# Fitting a nanobody around a phenylalanine

A phenylalanine on a helix of the target, an Immunity protein 30 domain-containing protein from Capnocytophaga, sits at the centre of this site, met by all three CDR loops of a nanobody binder. Every structure and effect described here comes from comparing computed models, and none is measured.

Target sequence: MIEKDYLKRQIDLFFEELTALLSKKPAKEEQLKYLDYLAEKYTPHTLTYFINTPTETILLAYKNSEDTLEIISELLFFFDDKTTLQKTADIIKYLNRSSKEYSFRRNTHLQELIHKLQ

Starting binder: EVQLVESGGGLVQPGGSLTLSCAASGFTVSSNAFAWYRQAPGKKRELVAGIFTNGSLYYMDSVKGRFTISRDNAKNSVYLQMNSLRAEDTAVYYCATVKGRGLVVSGSASGLMLWGQGTLVTVSS

Predicted starting complex, target first:
Amino acid sequence: MIEKDYLKRQIDLFFEELTALLSKKPAKEEQLKYLDYLAEKYTPHTLTYFINTPTETILLAYKNSEDTLEIISELLFFFDDKTTLQKTADIIKYLNRSSKEYSFRRNTHLQELIHKLQ
Amino acid sequence: EVQLVESGGGLVQPGGSLTLSCAASGFTVSSNAFAWYRQAPGKKRELVAGIFTNGSLYYMDSVKGRFTISRDNAKNSVYLQMNSLRAEDTAVYYCATVKGRGLVVSGSASGLMLWGQGTLVTVSS
Repeated sequence: MIEKDYLKRQIDLFFEELTALLSKKPAKEEQLKYLDYLAEKYTPHTLTYFINTPTETILLAYKNSEDTLEIISELLFFFDDKTTLQKTADIIKYLNRSSKEYSFRRNTHLQELIHKLQ
Repeated sequence: EVQLVESGGGLVQPGGSLTLSCAASGFTVSSNAFAWYRQAPGKKRELVAGIFTNGSLYYMDSVKGRFTISRDNAKNSVYLQMNSLRAEDTAVYYCATVKGRGLVVSGSASGLMLWGQGTLVTVSS
């Protein structure tokens, strides 16, 4: 009998899939397709939706779902254009202010984003 | 094979010092951010210190001024110098890295971290 304590939270499953993607090191086009798949699987929207939606709208929509904001920030982290880099940084800054725990990964990502935005 | 191996733990008196080492294999320490975490029995694993790729540092409040994290690229290792040790510092210490692309994270799903197996530090009279 499978007990409920074997069930994982959605964000844990997301990180398992993201880890698998990163270990395969796919070409950028294949990587982008898989990131879009993850957006549709773990959020209500496509990756394109989050890229094109104002950051303030995203933050308001998910202020009570920090796991979803974390998923969005991880997916958008892989984009190189300045507008998306800034959006990702803003979401991470929001998470850093709203979360009770310091996250080394989020702050590592934020420093990389700040560097890229220079 | 990608792994982190901690060493340097042991029994030490209050006020004493220890140096923990974290040897990386399968990748270089120079281009990665590293952290030391610790876990005392019955408590959550907590971030102790970090060194970011650009060299900036993080320390939890209770260890500031007592602990120093450093990186040695020639030895492909990260260190935690622990001075003025207290009983509250007793824990298993884990080295961890954030390596976004190309790093397989084993164990915890949180934050895409690679963890070592840990080294025990006991601060006791």

Residues are numbered sequentially along each chain, not by an antibody scheme. The phenylalanine is the target's F104, and around it lie the binder's A33, A35, L47, F52 and V98. Each trial mutates the working design, the best variant so far, and is judged against it.

## The CDR loops around the target's F104

Trial 1 makes A33Y in CDR1, where the alanine rests against the target's F104 and T108. Predicted affinity class for A33Y: severely compromised. No reliable pose emerges, probably because a tyrosine ring cannot fit where a methyl group sat.

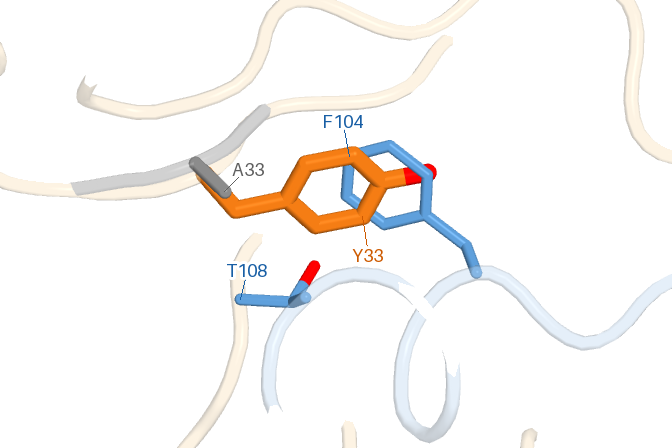
A33Y laid onto the earlier pose by target F104 and T108, with the old side chain gray, the new one orange and target residues blue. In every panel, a dashed line is a polar contact in that particular model; a bond that most other predictions lack is treated as absent in the text.

Trial 2 pairs G102Y and V105Q in CDR3, where the glycine grazes the target's K25 and the valine its T19. The predicted verdict is a greatly impaired binder. The complex is too uncertain to read, and either mutation could be responsible. In general, glycine allows loop shapes that other residues resist.

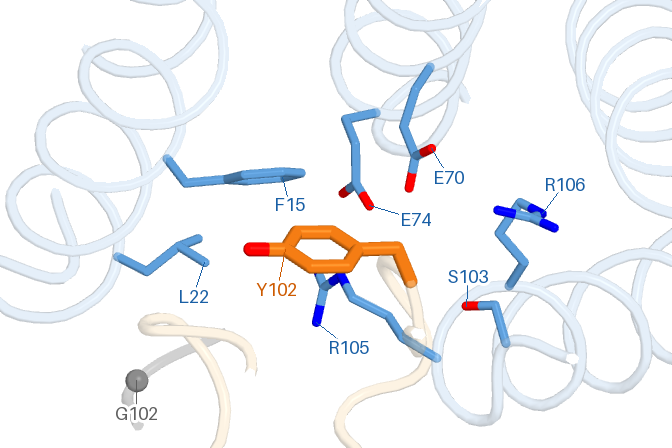
G102Y laid onto the earlier pose, near target F15, L22, E74 and R105.

Trial 3 combines A33L, at the alanine touching target F104 and T108, with G102R, at the glycine skimming target K25. When introduced into this binder, the pair is predicted to impair binding severely. No dependable placement results. Crowding at binder position 33 would agree with trial 1, but replacing the glycine may also matter.

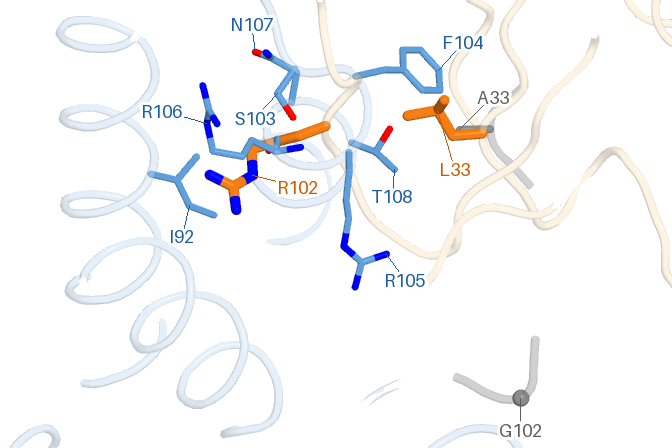
G102R and A33L laid onto the earlier pose, near target F104, R105 and T108.

Trial 4 makes N54S in CDR2, shortening an asparagine that only brushes the target's Q111. This variant's modelled binding is far weaker than that of the working design. Its pose is uncertain, and so slight a contact does not explain the loss. The starting sequence remains the working design.

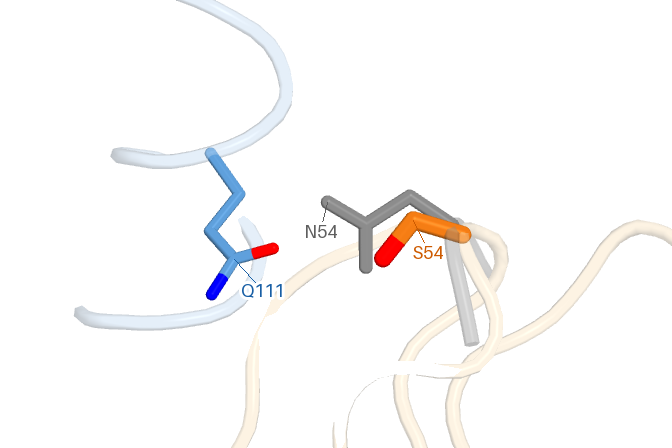
N54S laid onto the earlier pose, beside target Q111.

## The target's Y102 and the CDR3 flank

Trial 5 makes Y58L in CDR2, where the tyrosine lies against the target's loop residue Y102. Binding-wise, the variant is predicted to be essentially unchanged. Leucine keeps that contact, although the binder's S56 loses its hydrogen bond to target Q111. A ring seems unnecessary here, but the mutation is not kept.

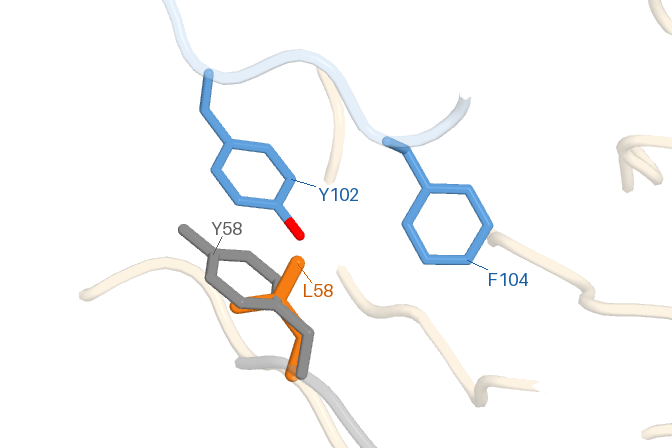
Y58L beside target Y102 and F104.

Trial 6 makes G100K in CDR3, at a glycine with no consistent target contact. With G100K in place, the target is predicted to be engaged better than by the working design. The lysine forms a salt bridge with target E112, while binder S56 loses its bond to target Q111. Reaching a complementary charge with a long, flexible side chain probably accounts for the gain, and G100K is carried forward.

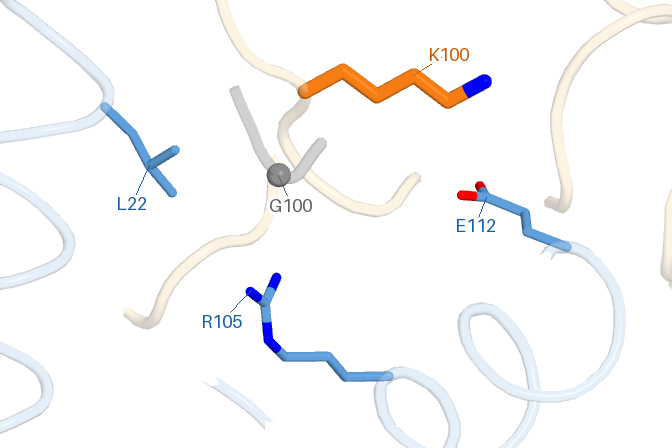
G100K with target L22, R105 and E112.

Trial 7 joins A35E, at a CDR1 alanine against target F104, with Y58F, at the tyrosine against target Y102. The predicted affinity class is heavily compromised. No trustworthy pose is found. Burying a charge against a phenyl ring is the likelier cause, since binder position 58 accepts leucine, but neither mutation is tested alone.

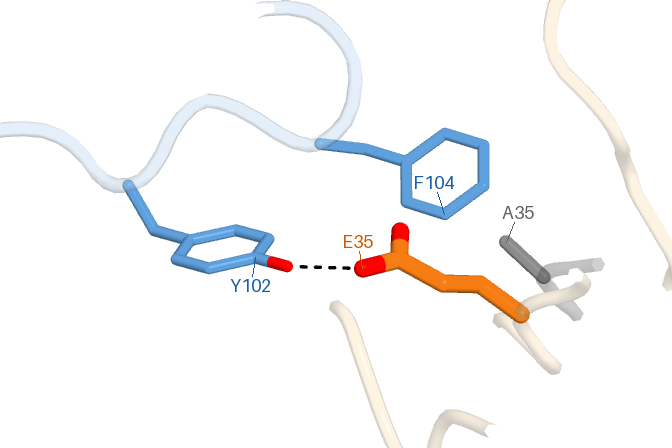
A35E with target Y102 and F104.

Trial 8 makes V98S and L112Q in CDR3. The valine touches target F104, R105 and T108; the leucine meets target F15, L18 and R105, with a backbone hydrogen bond to that arginine. The computed verdict is a badly impaired binder. It cannot be placed with confidence, plausibly because polar side chains now occupy both hydrophobic contacts.

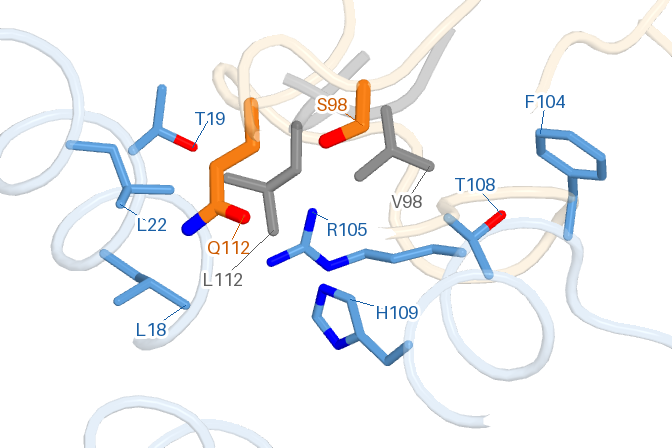
L112Q and V98S laid onto the earlier pose, near target L18, F104, R105 and T108.

Trial 9 makes Y58H, again replacing the tyrosine beside target Y102. Introduced into this binder, Y58H has no appreciable effect on predicted binding. Histidine retains the contact, and binder K99 now leans on target L22. As with leucine, covering the target's ring appears sufficient. The working design keeps its tyrosine.

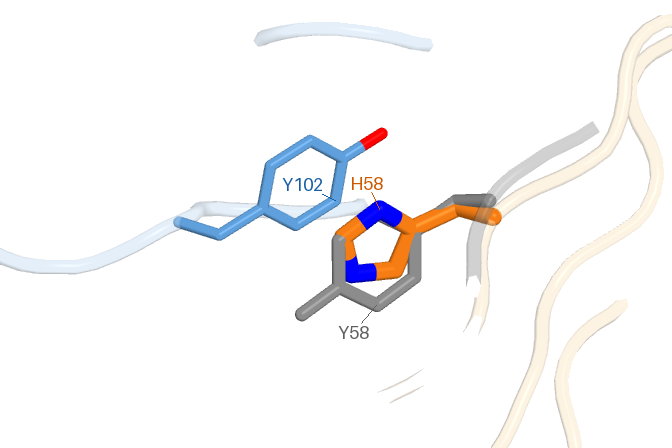
Y58H beside target Y102.

Trial 10 combines K99S and L112Y in CDR3. The lysine hydrogen-bonds to target S23, and the leucine sits against target F15, L18 and R105. Modelled binding is on par with that of the working design, so neither is kept. Serine bonds to target R105, while tyrosine retains only the F15 contact and the backbone bond to R105. Binder S56 regains its bond to target Q111, and binder V105 settles against target T19. Gains and losses may cancel.

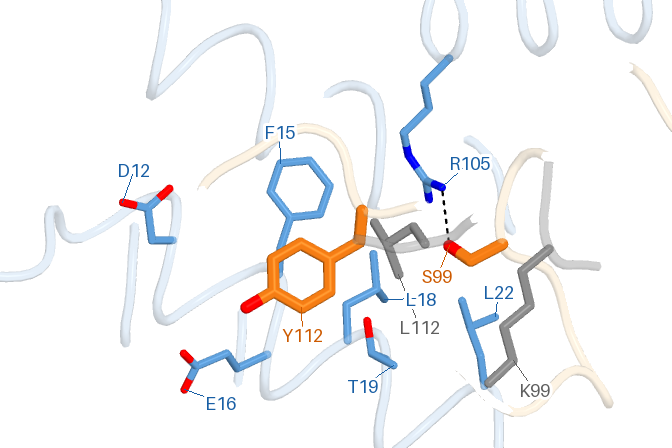
L112Y and K99S near target F15, L18, T19, L22 and R105.

## The aromatic centre and its neighbours

Trial 11 makes F34Y in CDR1, adding a hydroxyl to a residue that scarcely meets target F104. In predicted binding, the variant is impaired. The tyrosine remains marginal, but the binder shifts. Its F52 gains contact with target Y102, its S106 with target D80, and its G111 a backbone bond to target R105. That arginine loses its contact with binder V98 and its bond to the backbone of binder L112. The hydroxyl may act indirectly, by disturbing the nanobody's own packing.

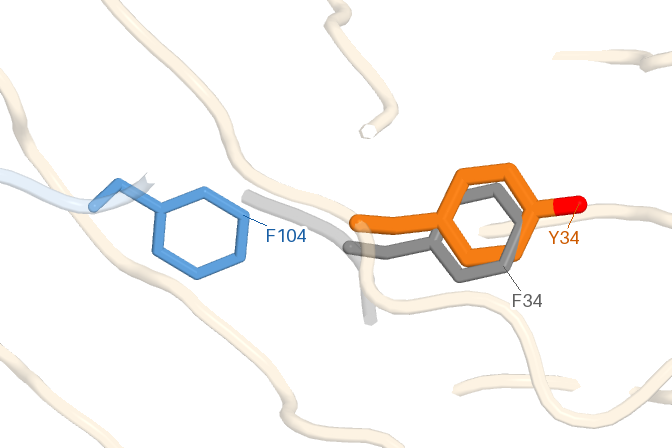
F34Y near target F104.

Trial 12 makes F52Y in CDR2, where the ring lies across target F104, N107, T108 and Q111. With F52Y in place, the target is engaged about as well as before in the model. Those contacts persist, joined by a hydrogen bond to target Y102 that perhaps only repays the cost of taking the hydroxyl out of water. The mutation is not kept.

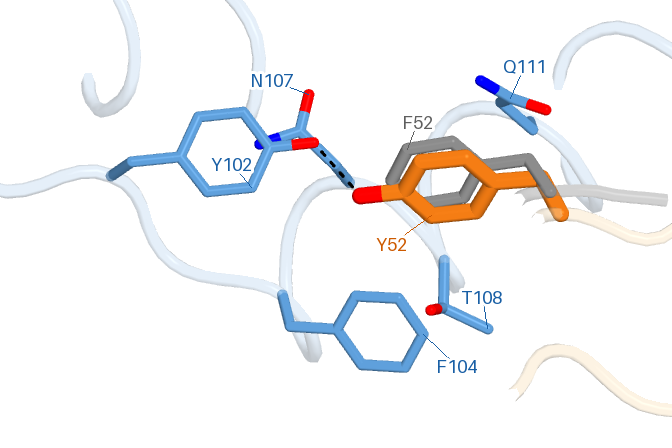
F52Y with target Y102, F104, N107, T108 and Q111.

Trial 13 repeats A33Y, now with G100K present and the alanine still against target F104 and T108. Its predicted affinity class is severely compromised. Again no credible pose appears, suggesting that a salt bridge elsewhere cannot offset crowding at the centre.

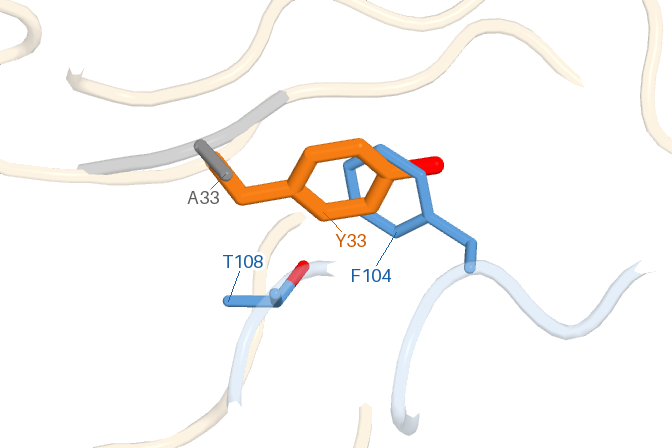
A33Y laid onto the earlier pose, beside target F104 and T108.

Trial 14 makes M113R in CDR3, where the methionine presses on target F104. The predicted verdict is an impaired binder. Arginine finds no lasting partner, and the pose moves. Binder S56 regains its bond to target Q111, but binder R101 leaves target F78, and binder L112 loses target L18 and its backbone bond to R105. A charged group seems a poor replacement for nonpolar cover over the ring.

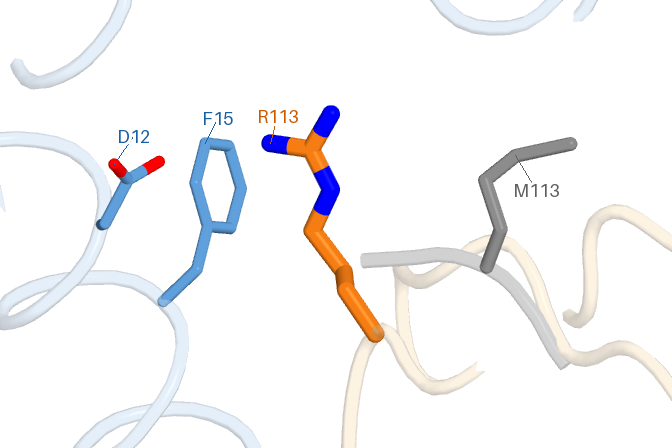
M113R near target D12 and F15, with the old binder laid onto the new pose.

## The edges at the target's Q111 and its F15 helix

Trial 15 repeats N54S, where the asparagine now hydrogen-bonds to target Q111. In this binder, the mutation is predicted to have essentially no effect on binding, and it is not kept. Serine makes the same bond, which may explain the tolerance, though the contacts leave the contrast with trial 4 unexplained.

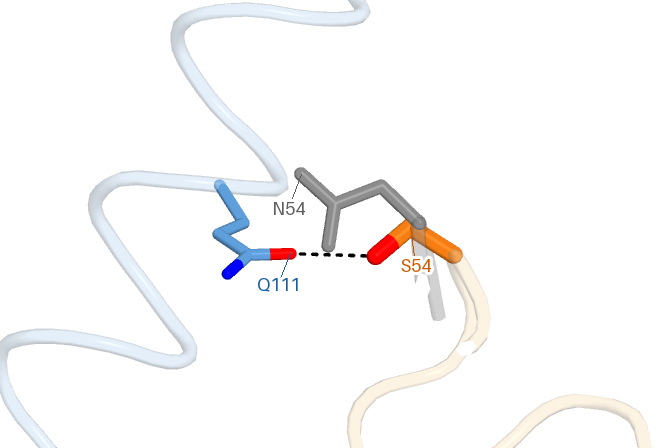
N54S beside target Q111.

Trial 16 pairs A35W, at the alanine against target F104, with L112I, at the leucine against target F15, L18 and R105. Computed binding is far weaker than that of the working design. No convincing complex forms. Tryptophan probably overfills the space beside the target's phenylalanine, although isoleucine's different branching could contribute.

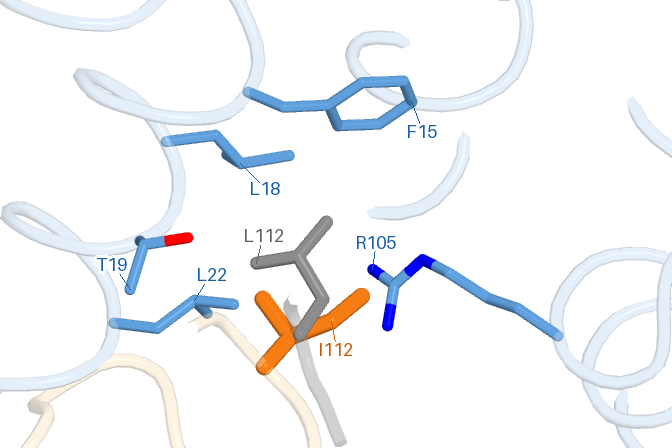
L112I laid onto the earlier pose, near target F15, L18, T19, L22 and R105.

Trial 17 combines F34M and N54L. The phenylalanine just grazes target F104, and the asparagine bonds to target Q111. Binding-wise, the variant is predicted to be improved, and both mutations are carried forward. Each new residue only brushes the same partner, but binder S56 recovers its bond to target Q111, and binder K99 settles against target L22 and S23. The benefit looks indirect and cannot be assigned to either mutation.

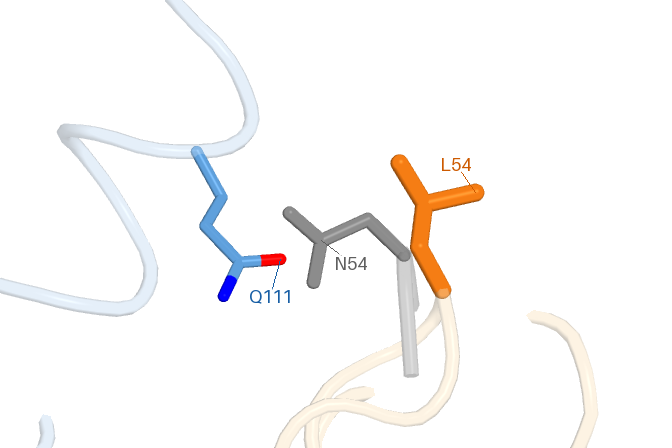
N54L beside target Q111.

Trial 18 makes K99I. The lysine lies against target L22 and S23, hydrogen-bonds to S23 and has a backbone bond to target R105. With K99I in place, the target is predicted to be engaged far better than by the working design, and the mutation is kept. Isoleucine retains the L22 contact and the backbone bond. Binder R101 trades target F78 for a hydrogen bond to target Q31, and binder L112 adds contact with target E74. A compact hydrophobic side chain probably suits the target's leucine and helps reseat the loop.

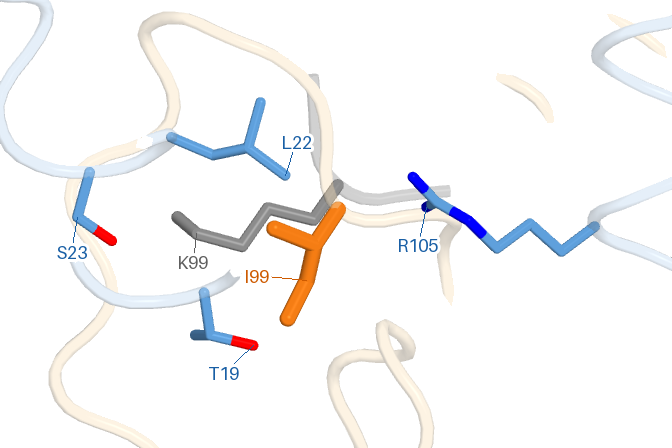
K99I with target T19, L22, S23 and R105.

## The interface as a whole

The best design carries F34M, N54L, K99I and G100K. It is predicted to bind far better than the start, and its interface is modelled with confidence.

Final binder: EVQLVESGGGLVQPGGSLTLSCAASGFTVSSNAMAWYRQAPGKKRELVAGIFTLGSLYYMDSVKGRFTISRDNAKNSVYLQMNSLRAEDTAVYYCATVIKRGLVVSGSASGLMLWGQGTLVTVSS

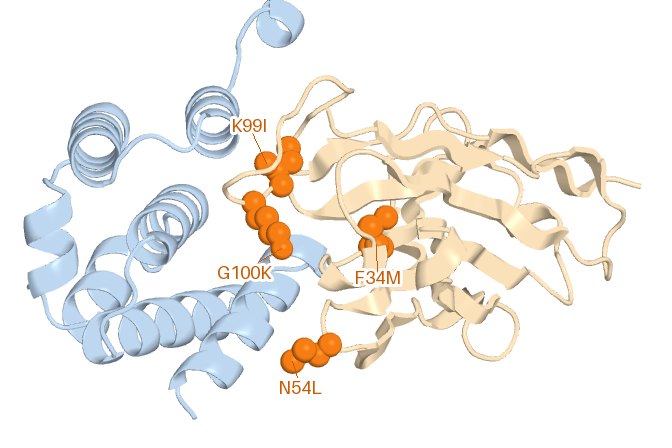
The whole final complex, with the target pale blue, the binder pale orange and side chains that differ from the start as orange spheres.

The predictions favor a close, nonpolar enclosure for the target's F104: alanines at binder positions 33 and 35, an aromatic ring at 52, and hydrophobic L47, V98 and M113. Along CDR3, they favor isoleucine at 99 against target L22, a large side chain such as leucine at 112 against target F15, and backbone bonds to target R105. Lysine is favored over glycine at binder position 100, although its salt bridge is not among the final design's main contacts.

At the rim, binder K44 pairs with target E101 and binder S56 bonds to target Q111, while binder position 58 accepts tyrosine, leucine or histidine. Methionine at 34 and leucine at 54 are favored as a pair.

The predictions disfavor bulk at binder position 33, tyrosine at 34 and arginine at 113. On the weaker evidence of paired mutations, they also argue against charge or bulk at 35, replacing the binder's G102, and making 98 and 112 polar together.